Q: The target is the cysteine-rich CPCC domain-containing protein from Aliiroseovarius crassostreae, and the binder is a nanobody, numbered sequentially.

Target sequence: MTEISAWFTNYVRFLDVQDHAGAKKIGDYFLCPCCQLPTLEERATYEICQVCWWEDDGQDEATADQVTGGPNGRHSLTRARENFGLHMHMYDPEAAIDVVHKPSKRRLEMLQYLEDIRSERAQFSLERFRELVEAL

Starting nanobody: QVQLVEYGGGSVQAGGYLRLSCVASGSIYSIKTMGWYRQAPGKERELVASIIGRTIPEYADSVKGRFTISRDNAKNTVYLQMNSLKPEDTAVYYCAAGFGPSNNYDYWGQGTQVTVSS

All structures here, and all verdicts on whether binding rises, falls or holds steady, are computed rather than measured.

The first substitution is Y107L in CDR3, where the starting tyrosine has no reliably modelled contacts. Would this mutant outcompete the starting nanobody?

A: No, it is predicted to lose. Neither version settles into a credible pose, so contacts cannot explain the difference.

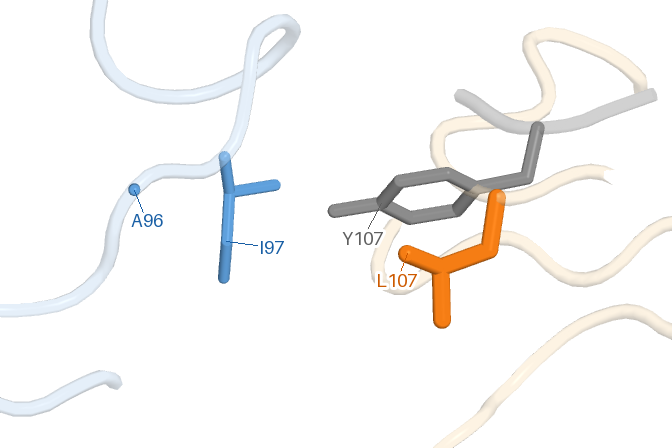
Y107L near target A96 and I97, with the old side chain gray, the new one orange and target residues blue. Only one of the repeated predictions is pictured each time, with dashes for its possible hydrogen bonds; the text counts only contacts that most of the models share.

Q: Next come I28L in CDR1 and F99E in CDR3, also without known contacts. Are they predicted to strengthen or weaken binding?

A: To strengthen it greatly, and this mutant becomes the parent sequence. A well-defined pose appears: L28 hydrogen-bonds backbone to backbone with target R74, while E99 makes a backbone hydrogen bond to target Y91 and rests against I97. This mutant alone cannot show which substitution matters.

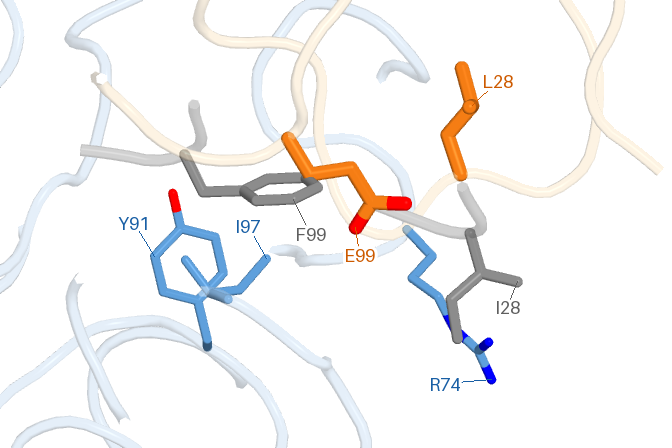
F99E and I28L with target R74, Y91 and I97.

Q: Binder S30 lies against target N72, and binder P101 against target W53 and V99. Would S30V with P101A be worth keeping?

A: No, predicted binding falls sharply, and the pose becomes uncertain. Valine removes a hydroxyl, and alanine gives up a rigid ring that suits a hydrophobic patch. Either could be responsible.

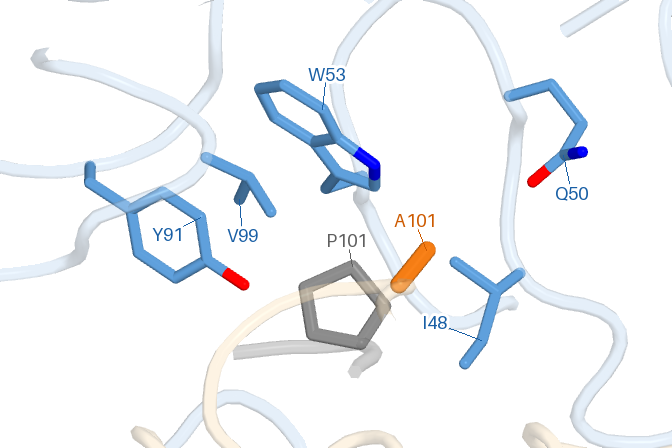
P101A with target I48, W53 and V99.

Q: Binder Y29 contacts target R74, H75, E94 and A95, with a backbone hydrogen bond to H75. In CDR2, I52 only grazes target I48. Does Y29D with I52M improve or worsen binding?

A: It worsens predicted binding greatly, leaving no reliable pose. Aspartate lacks the ring's broad surface and may bring negative charge near target E94, though I52M could also contribute.

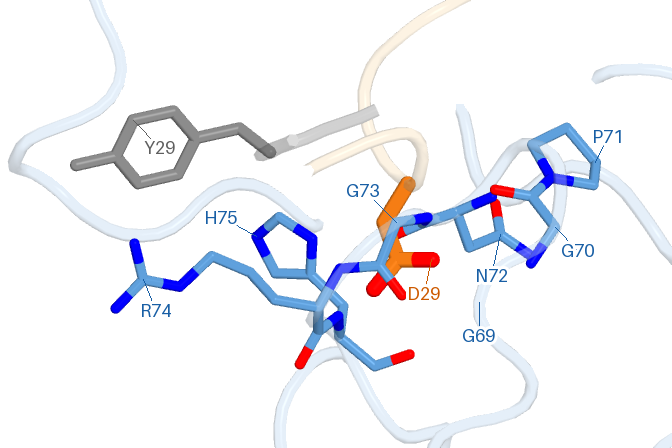
Y29D overlaid on the parent's pose, near target N72, R74 and H75.

Q: Binder L28 pairs with the backbone of target R74, and S30 touches target N72. Would a mutant with L28K and S30R outcompete the parent sequence?

A: No, it is expected to lose badly, and its placement is unresolved. Long, positive side chains may be unwelcome so close to target R74.

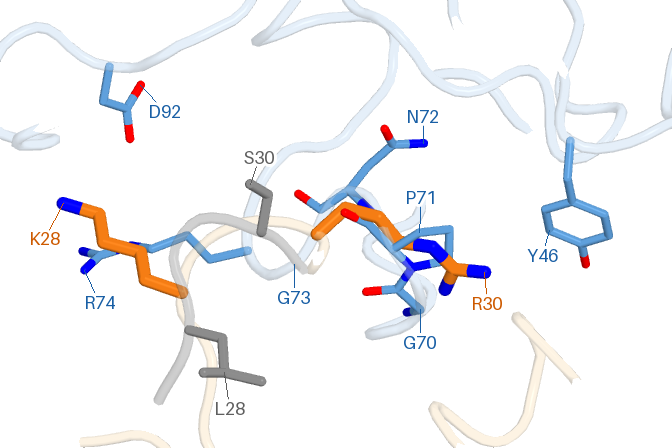
S30R and L28K overlaid on the parent's pose, near target N72, R74 and D92.

Q: In CDR1, I31 pairs with the backbone of target P71. Binder K32 lies against target I48 and E55 and hydrogen-bonds to N72 and the W53 backbone. Is I31Y with K32F predicted to strengthen or weaken binding?

A: To weaken it severely, with no dependable pose. Phenylalanine cannot supply lysine's side-chain hydrogen bonds or complement acidic E55, and the added rings may crowd the loop.

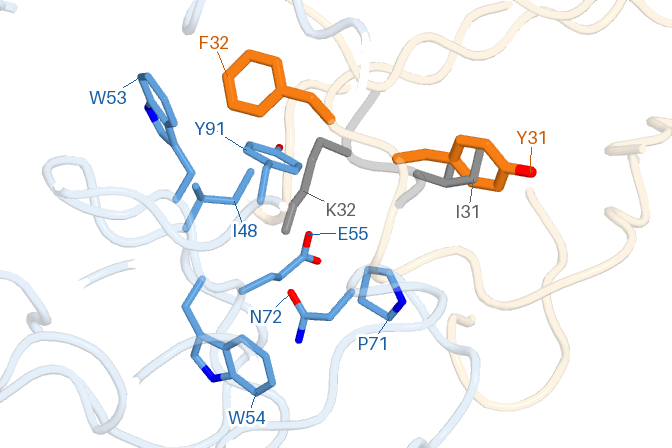
K32F and I31Y overlaid on the parent's pose, near target W53, E55 and P71.

Q: In CDR2, R54 touches target T45 and Y46 and hydrogen-bonds to the T45 backbone. In CDR3, G100 brushes target Y91 and I97. Would R54L with G100A be worth adopting?

A: No, predicted binding declines. L54 still touches T45 and Y46 but loses the hydrogen bond. A100 now meets target V99, while binder P101 loses that contact and binder N104 loses its hydrogen bond to target D98. Either the missing polar group or a shifted CDR3 could explain the decline.

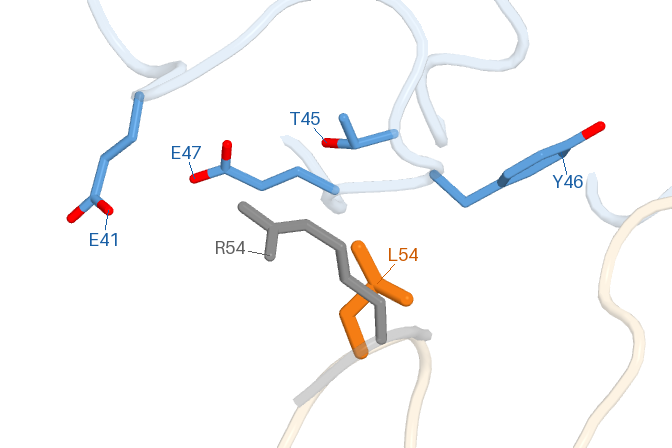
R54L with target T45, Y46 and E47.

Q: Binder G53 makes only glancing contact with target Y46, I48 and E55. Does G53I improve or worsen binding?

A: It worsens it drastically in the model, and no convincing pose remains. There is probably too little room for a branched side chain, or the loop needs glycine's backbone freedom.

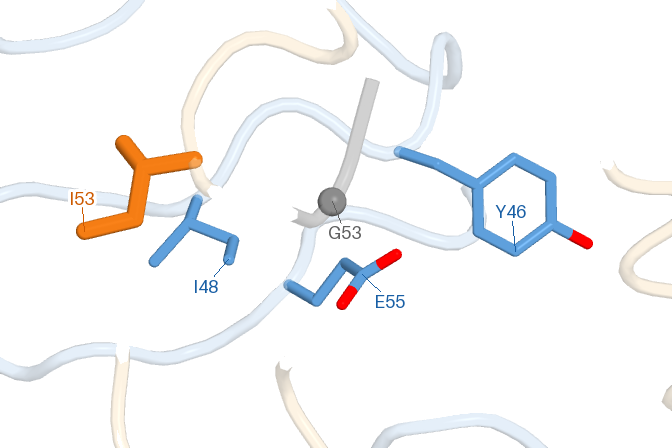
G53I overlaid on the parent's pose, near target Y46, I48 and E55.

Q: Binder Y29 covers target R74 and H75, while K32 reaches target W53, E55 and N72. Would Y29M with K32F outcompete the parent sequence?

A: No, it is predicted to fall far behind, without a settled pose. The pair removes both an aromatic face and a charged hydrogen-bond donor, and their effects cannot be separated.

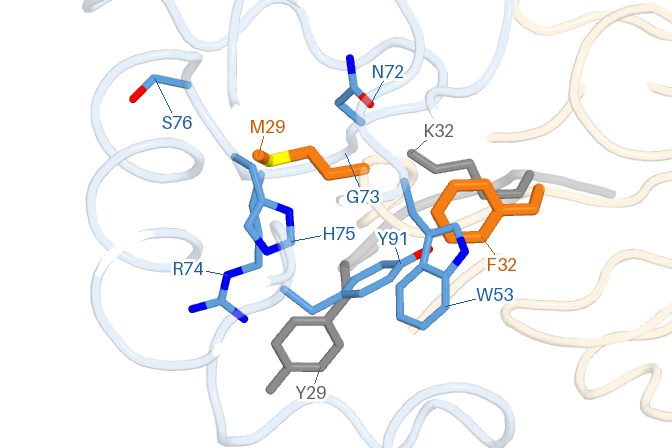
K32F and Y29M overlaid on the parent's pose, near target W53, R74 and H75.

Q: Binder S30 and K32 both contact target N72. Is S30N with K32Q predicted to strengthen or weaken binding?

A: To weaken it greatly, and the pose is again uncertain. Staying polar is evidently not enough: glutamine may lack lysine's reach and charge, or asparagine may be too large at 30.

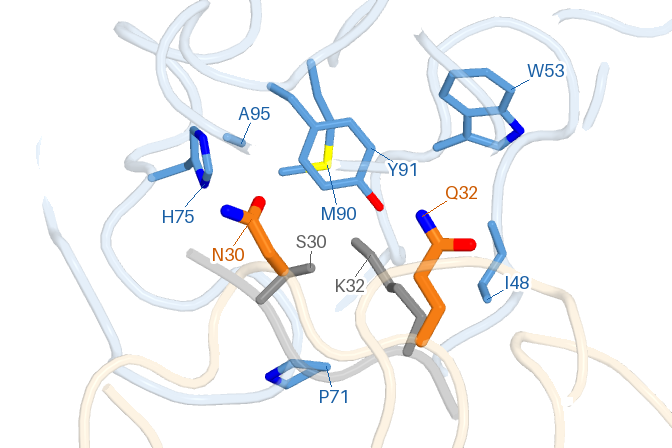
K32Q and S30N overlaid on the parent's pose, near target W53, P71 and Y91.

Q: Binder L28 bonds to target R74 through its backbone, and G100 skims target Y91 and I97. Would L28W with G100I be worth keeping?

A: No, computed binding drops steeply, with no trustworthy pose. Both add bulk, perhaps where the loops need to approach closely.

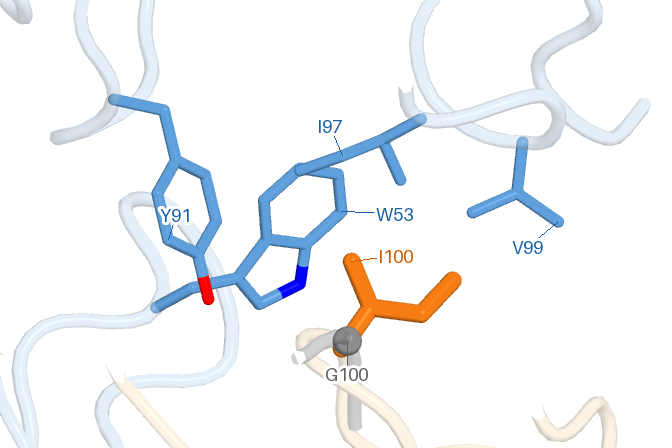
G100I with target W53, Y91, I97 and V99.

Q: Does Y29R alone, replacing the ring that lies against target R74, H75, E94 and A95, improve or worsen binding?

A: It worsens predicted binding greatly, and the nanobody no longer docks convincingly. Arginine probably fits the ring's space poorly and may be repelled by target R74.

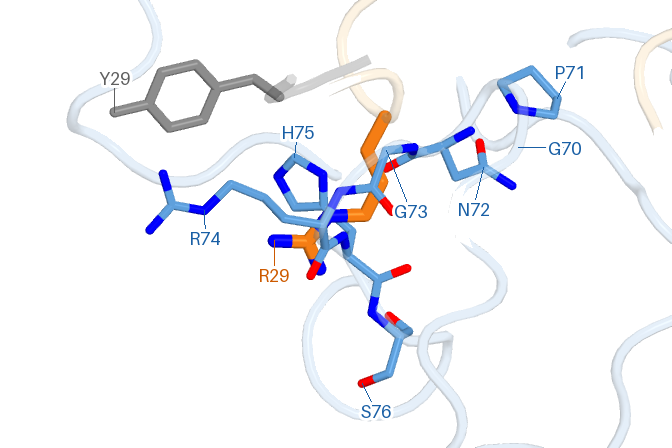
Y29R overlaid on the parent's pose, near target G73, R74 and H75.

Q: Binder R54 rests on target T45 and Y46 and bonds to the T45 backbone. Would an R54S mutant outcompete the parent sequence?

A: Yes, it is predicted to win, and it becomes the new parent. S54 hydrogen-bonds to the backbones of both T45 and Y46 and still touches Y46. Binder K32 also switches a hydrogen bond from target N72 to Y91. A short polar side chain seems to suit this exposed backbone better than arginine or leucine.

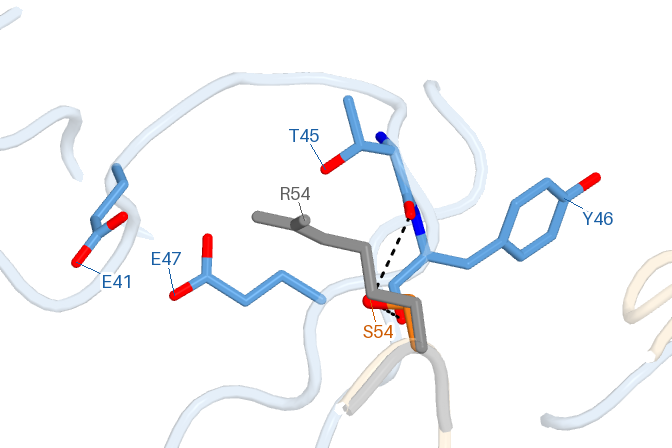
R54S with target T45, Y46 and E47.

Q: Binder I31 pairs with the backbone of target P71, and S102 in CDR3 hydrogen-bonds to target D98. Is I31Q with S102K predicted to strengthen or weaken binding?

A: To weaken it considerably, leaving no clear pose. Lysine might seem a natural partner for D98, but it may be too long, or I31 may be needed to shape CDR1.

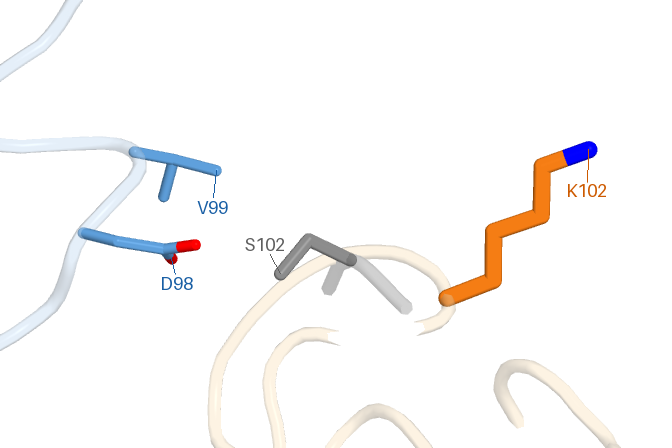
S102K overlaid on the parent's pose, near target D98 and V99.

Q: Binder L28 has its backbone bond to target R74, and S102 its bond to target D98. Would L28I with S102T be worth adopting?

A: Yes, predicted binding improves, and both are carried forward. I28 keeps the backbone bond, while T102 gives up D98 and just grazes target V99. Binder Y29 trades contact with target E94 for Y91 and gains hydrogen bonds to H75 and the D92 backbone. Binder S30 loses its packing against target N72, as does N104 against D98.

Better seating of Y29 may explain the gain, though neither substitution can be credited alone. Since I28 is the starting residue, I28L was not needed to keep the pose, which points toward F99E as the important early change.

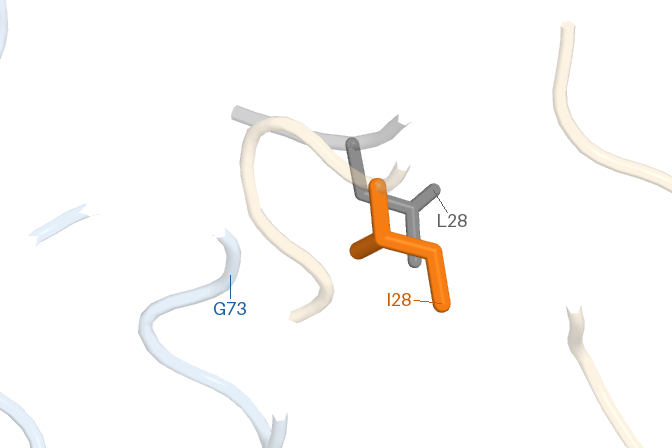
L28I near target G73.

Q: Binder P101 nestles against target I48, W53 and V99. Does P101I improve or worsen binding?

A: It worsens it greatly in the prediction, and the pose becomes unreliable. Isoleucine is hydrophobic too, so proline's compact shape or its restraint on the backbone probably matters.

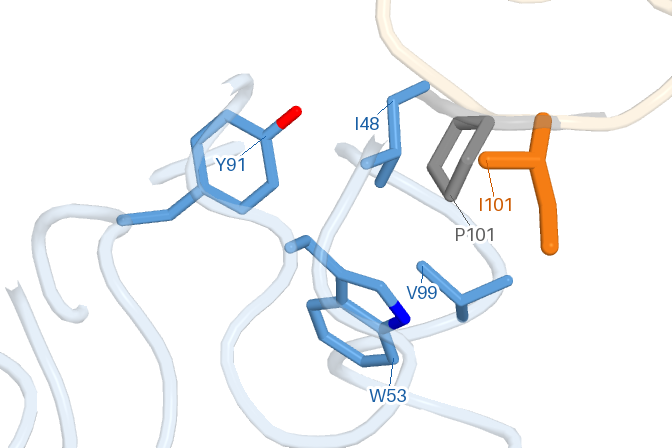
P101I overlaid on the parent's pose, near target I48, W53 and V99.

Q: Binder Y29 now touches target R74, H75, Y91, A95 and I97, and hydrogen-bonds to R74, H75 and D92. Would Y29L outcompete the parent sequence?

A: No, it is expected to lose, although it still docks. L29 keeps contact with R74, H75 and A95 and the backbone bond to H75, but loses the rest. Binder S30 and K32 also lose their hydrogen bonds to target Y91. Leucine seems to replace only part of what tyrosine's ring and hydroxyl provide.

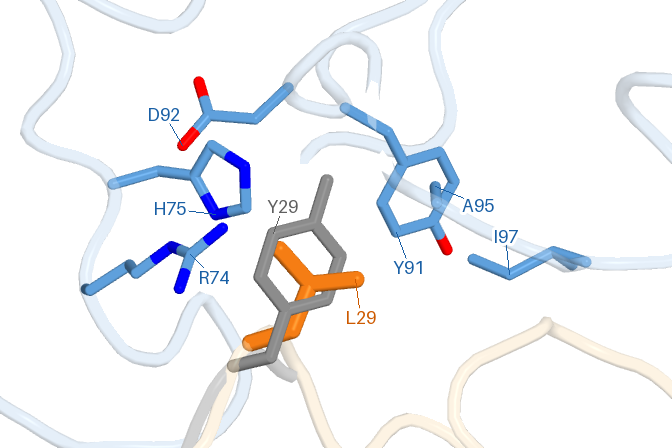
Y29L with target R74, H75, Y91 and D92.

Q: Which design is best overall?

A: The one carrying F99E, R54S and S102T, which has a well-defined modelled interface and is predicted to bind far better than the starting nanobody.

Final sequence: QVQLVEYGGGSVQAGGYLRLSCVASGSIYSIKTMGWYRQAPGKERELVASIIGSTIPEYADSVKGRFTISRDNAKNTVYLQMNSLKPEDTAVYYCAAGEGPTNNYDYWGQGTQVTVSS

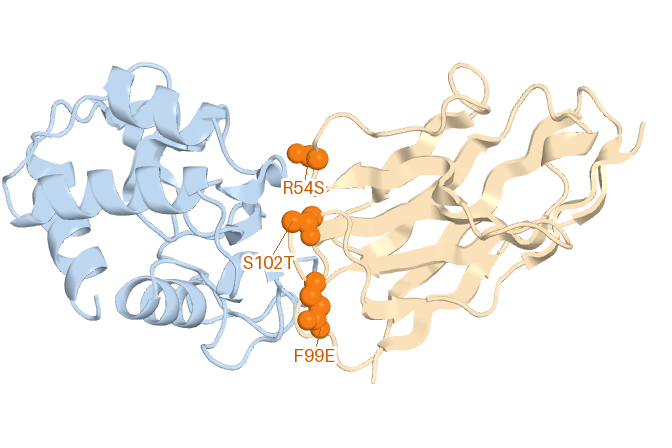
The final complex, with the target pale blue, the binder pale orange and side chains that differ from the start as orange spheres.

Q: What does this target want from a binder?

A: The predictions favor a CDR1 whose backbone, at positions 28, 29 and 31, pairs with the target loop from P71 to H75. Position 29 needs tyrosine's ring and hydroxyl. Small, polar S30 bonds to target P71 and Y91, and long, positive K32 reaches target W53, E55 and Y91, though neither was changed alone.

In CDR2, they favor glycine at 53 and serine at 54, beside target T45 and Y46. In CDR3, they favor E99 near target Y91 and I97, glycine at 100, proline at 101 against target I48, W53 and V99, and a small residue such as threonine at 102. Binder N104 bonds to target D98, and framework N73 and N76 bond to target E55 and the G69–G70 backbone, but these went untested.

The predictions argue against replacing binder Y29 or P101 and against bulk at 53. Less certainly, because those substitutions came in pairs, they also disfavor enlarging G100, removing the charge of K32 and adding large or positive side chains to CDR1.